Engineer: The target is cytochrome c from Halomonas: MKQLITFPLITALPLMAALPASADGESLYQQNCSACHMVDGSGIQGAFPALTDSDFVAGDLEDLIRVVAYGRAGMPSFGEELASTELAEILGYIRETFNDTDTDLSASDIERLKVTATAKMGREE

The starting design is a 72-residue minibinder: MSKIERYFKKLYELLALLKSGKGSEEDKEELLRTAGFFGMYLFRIAAKGEISEEELQRYIDRTHEIIRAYFG

Predicted complex (target, then binder):
Amino acid sequence: MKQLITFPLITALPLMAALPASADGESLYQQNCSACHMVDGSGIQGAFPALTDSDFVAGDLEDLIRVVAYGRAGMPSFGEELASTELAEILGYIRETFNDTDTDLSASDIERLKVTATAKMGREE
Amino acid sequence: MSKIERYFKKLYELLALLKSGKGSEEDKEELLRTAGFFGMYLFRIAAKGEISEEELQRYIDRTHEIIRAYFG
């Protein structure tokens, strides 16, 4: 059977343009994070820490990934719920948008940093 | 009772417990965790078209009001 039927789906604008939206970091943040941290990252004092002007968010990526991927008291874990590409987009978004920190993360960076963050969790608790 | 109503009931019960002065640190954490799960659920069902964007915003705003009622 020829690939020709699937070829229009790959090259034709309507079906190729219907690639599942790789939600960008902003959209992923809105869907997964903004319910607690607010659209503007301001959080709620005492409940959900602000992500804006946050030395923690702008700082060590291992520490940030530990909290986001594995959760903590009051915050769900996202490491199994979101693909590593999605986590990279979200973390890039919050560091760049809320903290003016250029962040170049890939899915492989996320996978590597999740491994090192797990080892650090044993020391940092 | 709908799942949305069950979430709000749980949030209000935890709020009342905490405002009474009888809540524990674990009750605070459960309030925050429940709000987090509820927010994710609300966005998921909005994406499926089960609630409108207006309904989503109202439910998110009400959840934030509950959280602010204890934490400020």
């Amino acid at each position: 059977m020829k690939q020709l039927i699937t070829f229009p789906l790959i090259t034709a604008l309507p079906l190729m343009a219907a690639l599942p939206a790789s939600a960008d970091g902003e959209s992923l943040y809105q869907q997964n994070c903004s319910a607690c941290h607010m659209v503007d990252g301001s959080g709620i004092q005492g409940a959900f820490p602000a992500l804006t002007d946050s030395d923690f968010v702008a700082g060590d990526l291992e520490d940030l990934i530990r909290v986001v991927a594995y959760g903590r008291a009051g915050m769900p874990s996202f490491g199994e719920e979101l693909a590593s590409t999605e986590l990279a987009e979200i973390l890039g978004y919050i560091r760049e948008t809320f903290n003016d920190t250029d962040t170049d993360l890939s899915a492989s960076d996320i996978e590597r940093l999740k491994v090192t963050a797990t080892a650090k969790m044993g020391r940092e608790e | 009772m709908s799942k949305i109503e069950r979430y709000f009931k749980k949030l209000y019960e935890l709020l009342a417990l905490l405002k009474s002065g009888k809540g524990s640190e674990e009750d605070k954490e459960e309030l925050l965790r429940t709000a987090g799960f509820f927010g994710m659920y609300l966005f998921r069902i909005a994406a499926k078209g089960e609630i409108s964007e207006e309904e989503l915003q109202r439910y998110i705003d009400r959840t934030h009001e509950i959280i602010r009622a204890y934490f400020g």

Analyst: None of these binders has been made or tested, so all structures and binding effects are predictions.

Engineer: Is binding lost with H64F, in the binder's third helix?

Analyst: Yes, predicted binding declines. H64 hydrogen-bonds to the backbone of target A35 and rests against target M38 and I44. Phenylalanine keeps a ring but cannot make that bond, which may explain the loss, though the mutant has no reliably modelled pose.

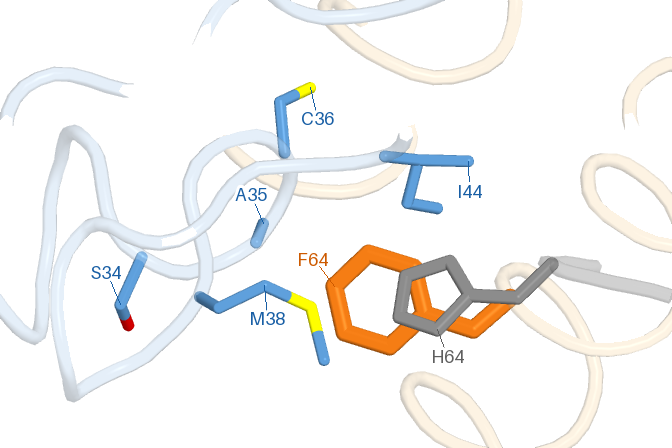
Binder H64F beside target S34, A35, C36, M38 and I44, with the old side chain gray, the new one orange and target residues blue. Here and below, any dashes link polar atoms that lie close in one sampled model; some don't hold up in repeat predictions, and the text doesn't count them.

Engineer: I'm tempted to drop the second-helix double mutant L32Q and F43H. Would I miss a better binder?

Analyst: Yes, keep it; it is predicted to bind better and becomes the best design so far. Binder L32 lies against target A47 and F48, whereas Q32 hydrogen-bonds to the A47 backbone and contacts F48 and G74. Binder F43 covers target Q30, Q31 and A35, whereas H43 bonds to the Q30 backbone and keeps Q31. Binder R33 also gains bonds to the backbone of target A73 and G74. Polar partners plausibly suit this exposed backbone, but neither mutation can take the credit alone.

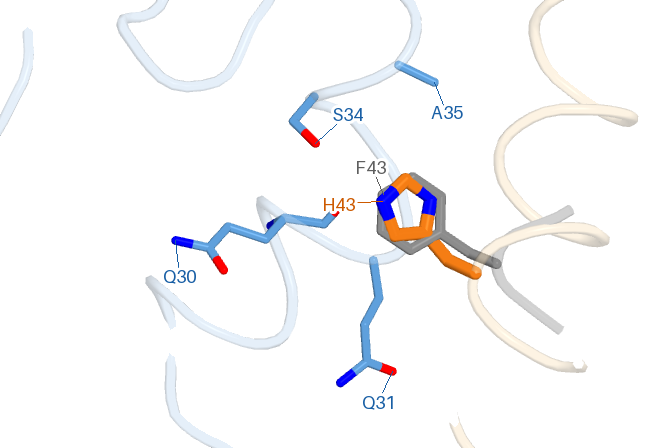
Binder F43H with target Q30, Q31, S34 and A35.

Engineer: Is R44G, in the second helix, an upgrade?

Analyst: No, more of a predicted sidegrade, so R44 stays. Its salt bridge to target E81 disappears and glycine makes no lasting contact, suggesting that this bridge adds little.

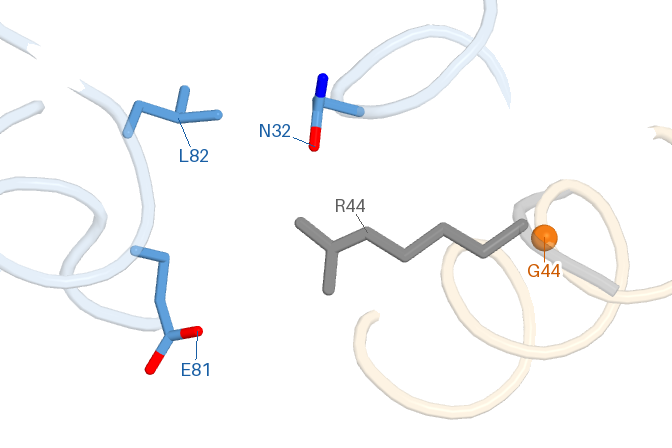
Binder R44G with target N32, E81 and L82.

Engineer: Indicate whether E29P with A35R, both in the second helix, raises, lowers or preserves binding.

Analyst: The pair lowers predicted binding sharply. Binder E29 lies against target A73 and G74, and binder A35 grazes target C36 and F48, but the mutant cannot be placed with confidence. Proline may distort the helix, or arginine may crowd the interface; their effects cannot be separated here.

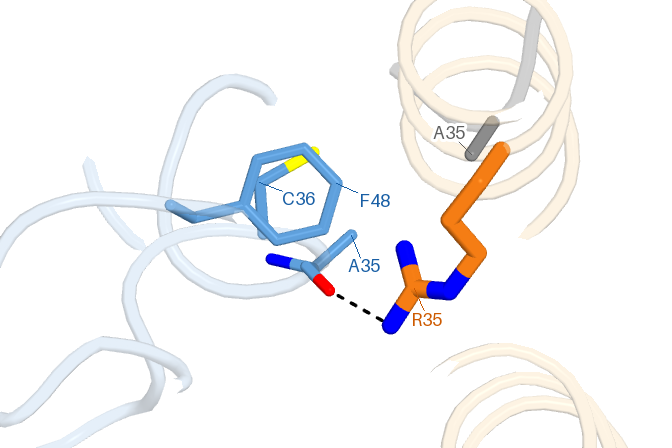
Binder A35R with target A35, C36 and F48.

Engineer: Does I67L, in the third helix, lose or gain affinity relative to the best design so far?

Analyst: It loses predicted affinity. I67 reaches both target I44 and F48, while leucine keeps only F48. Both side chains are hydrophobic and equal in size, so the position of the branch probably matters.

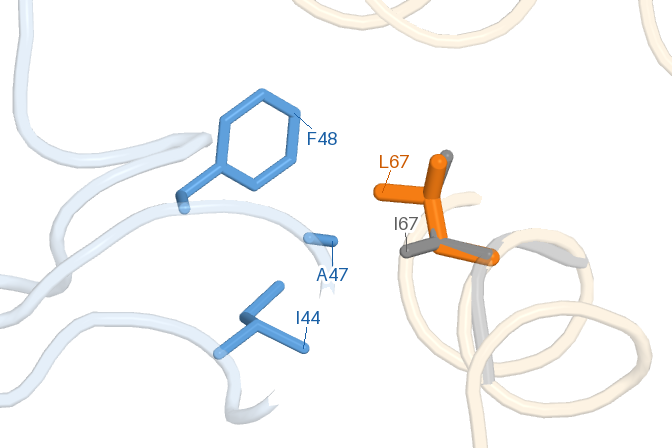
Binder I67L with target I44, A47 and F48.

Engineer: Is binding lost with Q32A?

Analyst: Yes, computed binding declines, and the pose becomes uncertain. Alanine cannot replace glutamine's side-chain hydrogen bond to target A47, and is probably too short to fill the space by target F48 and G74.

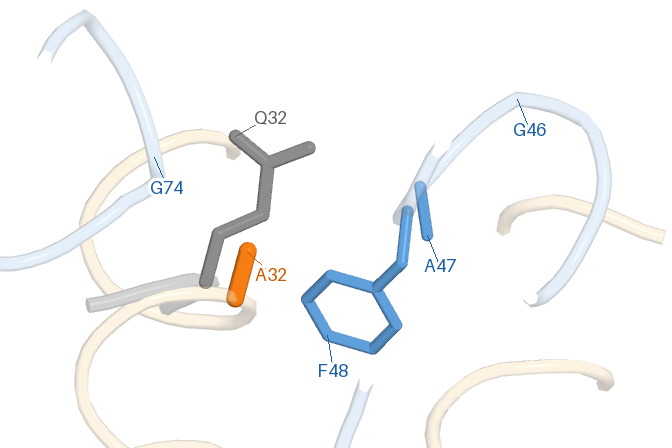
Binder Q32A with target G46, A47, F48 and G74.

Engineer: Would dropping I60Y, in the third helix, mean missing a better binder?

Analyst: No, drop it; predicted binding declines. I60 only brushes target A35. Tyrosine makes fuller contact there, while binder H43 loses its bond to target Q30. The bulky ring may shift the local fit, though the contacts leave the cause open.

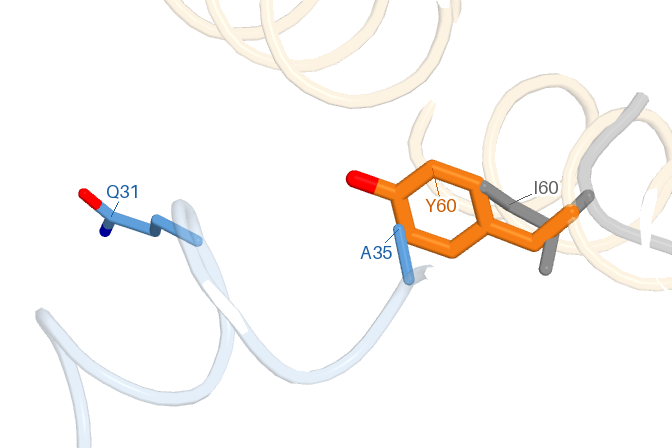
Binder I60Y with target Q31 and A35.

Engineer: Is H43Y an upgrade?

Analyst: No, it is modelled as a sidegrade, and H43 stays. Tyrosine gives up the bond to the target Q30 backbone and lies across target Q30, Q31 and A35, as the original phenylalanine does. That bond therefore seems dispensable, at least when broader packing replaces it.

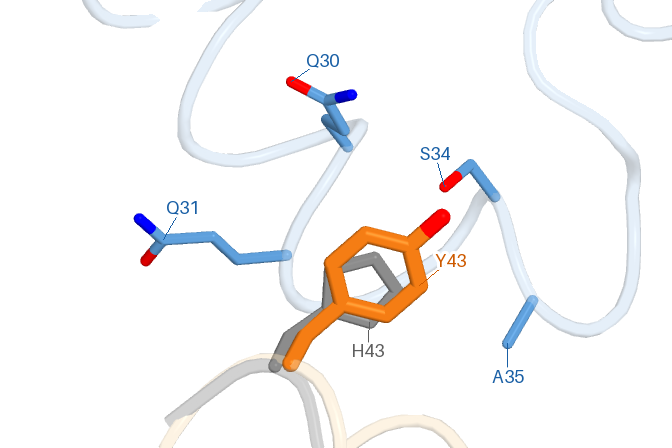
Binder H43Y with target Q30, Q31, S34 and A35.

Engineer: Does M40R, in the second helix, raise, lower or preserve binding?

Analyst: It raises predicted binding and is carried forward. M40 sits against target N32, F78 and E81. Arginine keeps all three, adding a hydrogen bond to N32 and a salt bridge with E81. Its long hydrocarbon stem and charged tip appear to suit a patch that is partly aromatic and partly polar.

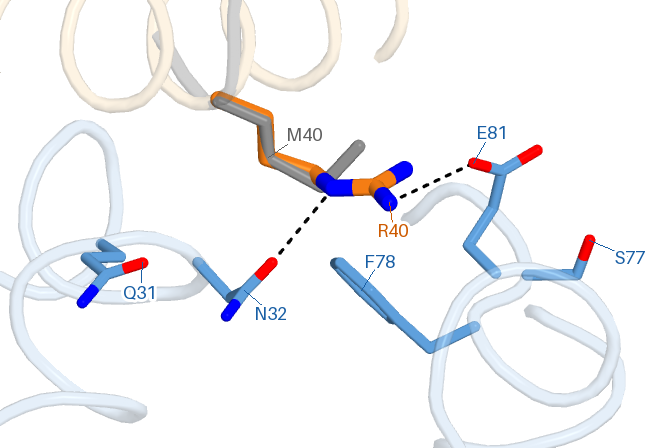
Binder M40R with target Q31, N32, S77, F78 and E81.

Engineer: Does R33I, in the same helix, lose or gain affinity?

Analyst: Neither gain nor loss is predicted, so R33 stays. The hydrogen bonds to the backbone of target A73 and G74 give way to packing against target G74, M75 and P76. One kind of contact seems to compensate for the other.

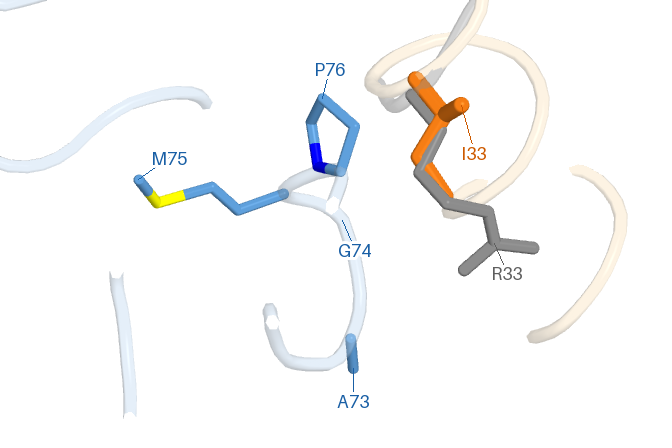
Binder R33I with target A73, G74, M75 and P76.

Engineer: Is binding lost with H64E?

Analyst: Yes, predicted binding falls steeply. Glutamate loses histidine's bond to the target A35 backbone and only skims target M38 and I44. Since phenylalanine also does worse, this site seems to need both ring packing and a hydrogen bond.

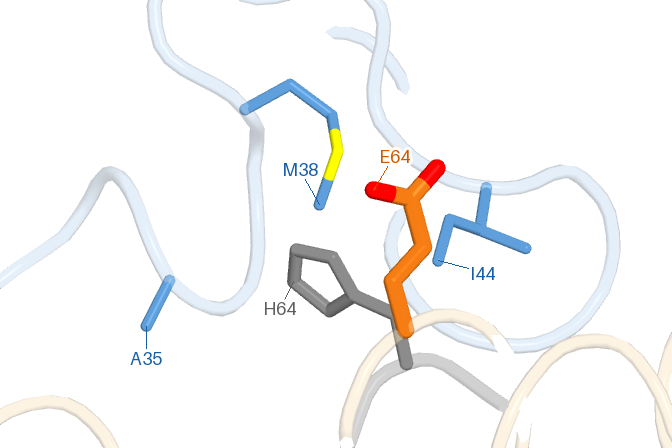
Binder H64E with target A35, M38 and I44.

Engineer: I'm tempted to drop F71S, at the end of the third helix. Would I miss a better binder?

Analyst: No, drop it; it is expected to bind far more weakly. F71 lies over target G46 and A47. Serine keeps G46 and adds a bond to the target Q45 backbone, but loses A47. That bond apparently cannot replace a broad ring covering these small loop residues.

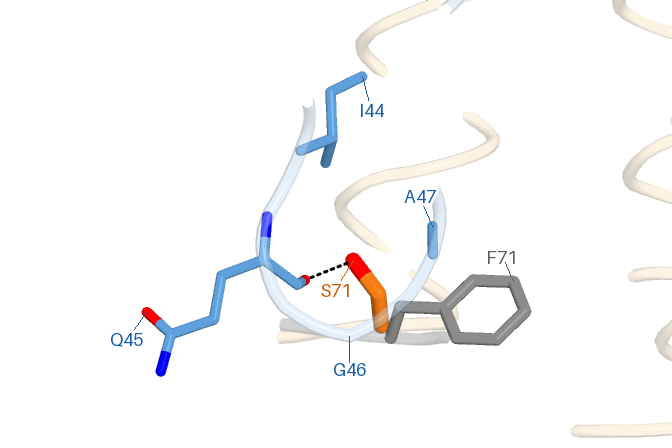
Binder F71S with target I44, Q45, G46 and A47.

Engineer: Is Q32R an upgrade?

Analyst: No, a large predicted downgrade. Arginine retains glutamine's contacts, adding packing against target A47 and a bond to the target G46 backbone. However, binder E29 loses touch with target G74, and binder R33 loses its bonds to target A73 and G74. R33I sheds those bonds without cost, so their loss here may be a sign of a wider misfit caused by the longer, charged side chain.

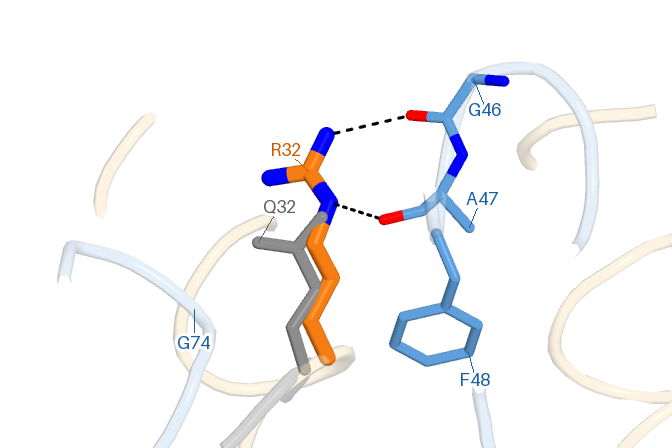
Binder Q32R with target G46, A47, F48 and G74.

Engineer: Indicate whether I67R with F71L raises, lowers or preserves binding.

Analyst: It greatly lowers computed binding, and no trustworthy pose emerges. Binder I67 and F71 together cover target I44, G46, A47 and F48. Placing a charge against this nonpolar loop and removing the ring could each hurt, but their shares are unknown.

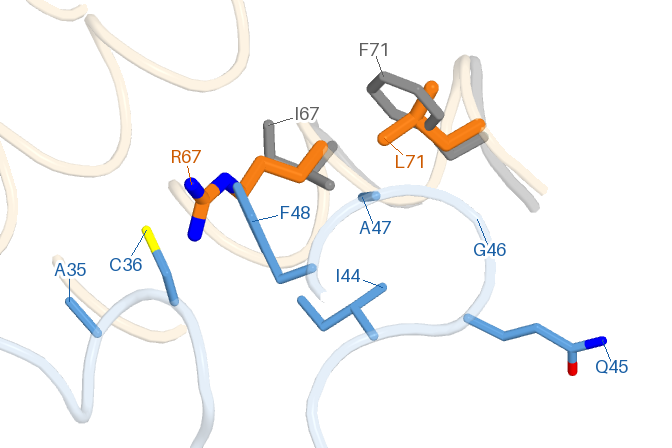
Binder I67R and F71L, laid onto the earlier design's pose, with target A35, C36 and I44 through F48.

Engineer: Does E29S lose or gain affinity relative to the best design so far?

Analyst: Neither; predicted affinity is about the same, and E29 stays. Serine keeps the contact with target A73 and gives up G74, so glutamate's length and charge seem unnecessary.

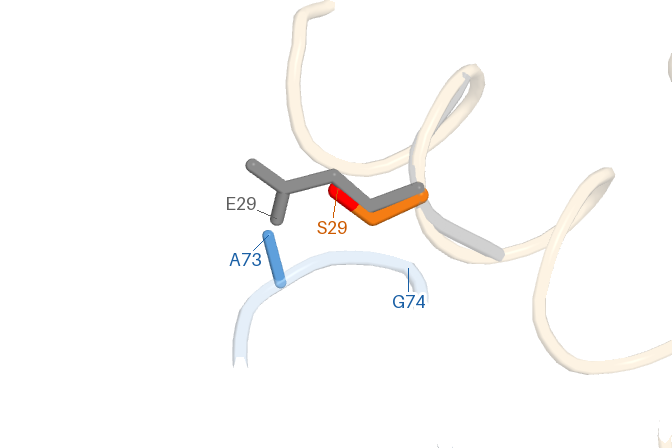
Binder E29S with target A73 and G74.

Engineer: Is binding lost with G72Q, at the binder's C-terminus?

Analyst: No, predicted binding improves, making this the best design so far. Glycine has no stable contact, and glutamine only grazes target I44 and Q45. Such light contact does not really explain the gain.

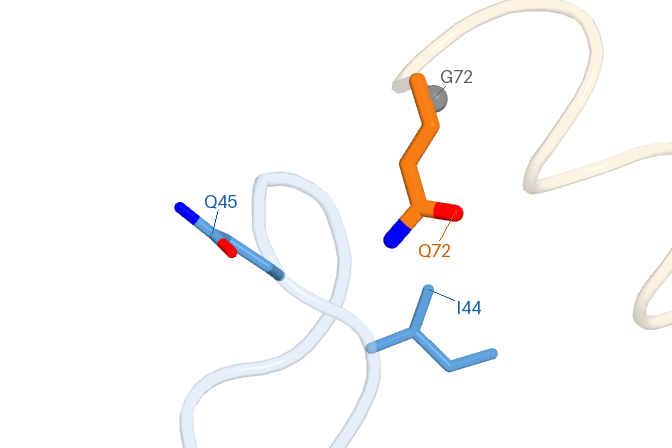
Binder G72Q with target I44 and Q45.

Engineer: Would dropping A35V, in the binder's second helix, mean missing a better binder?

Analyst: Yes, keep it; it is predicted to bind better. Alanine scarcely reaches target C36 and F48, while valine packs against both. A modest hydrophobic enlargement probably fills a gap there.

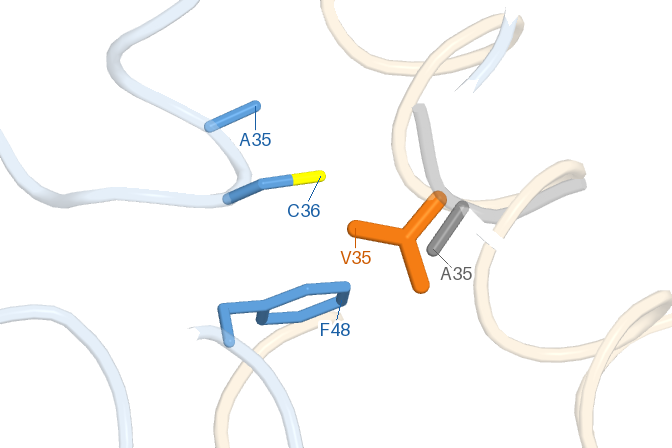
Binder A35V with target A35, C36 and F48.

Engineer: Which design is best overall?

Analyst: The one carrying L32Q, A35V, M40R, F43H and G72Q. It has a confidently modelled interface and is predicted to bind far better than the starting design: MSKIERYFKKLYELLALLKSGKGSEEDKEELQRTVGFFGRYLHRIAAKGEISEEELQRYIDRTHEIIRAYFQ

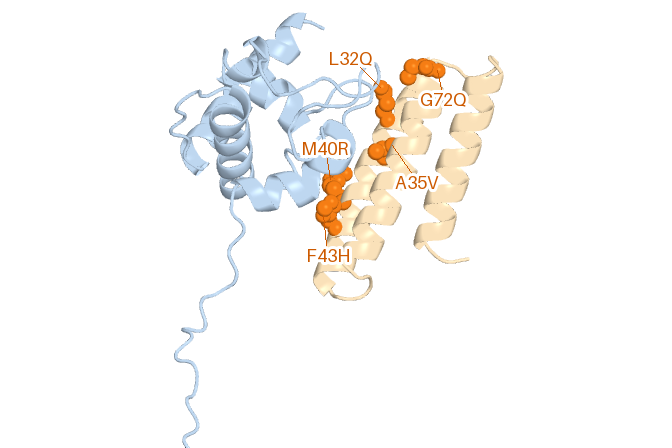
The final complex, with the target pale blue, the binder pale orange and side chains that differ from the start as orange spheres.

Engineer: What does this target want from a binder?

Analyst: The predictions favor nonpolar cover for the target loop from I44 to F48: isoleucine at binder position 67, an aromatic ring at 71, and valine at 35 against target C36 and F48. They also favor side chains that pack while bonding to target backbone, notably binder H64 to target A35 and binder Q32 to target A47.

Arginine is preferred to methionine at binder 40, although in the final model it only packs against target N32 and F78, so its salt bridge is uncertain. Glutamine is favored at binder 72 for unclear reasons. Binder positions 29, 33, 43 and 44 each tolerate a substitution.

The predictions argue against replacing binder H64 with phenylalanine or glutamate, shrinking F71, reshaping I67, putting tyrosine at 60, or using alanine or arginine at 32. Proline at 29 and arginine at 35 or 67 are suspect too, though only from double mutants. An extra hydrogen bond is no guarantee of better predicted binding when it comes at the expense of the surrounding fit.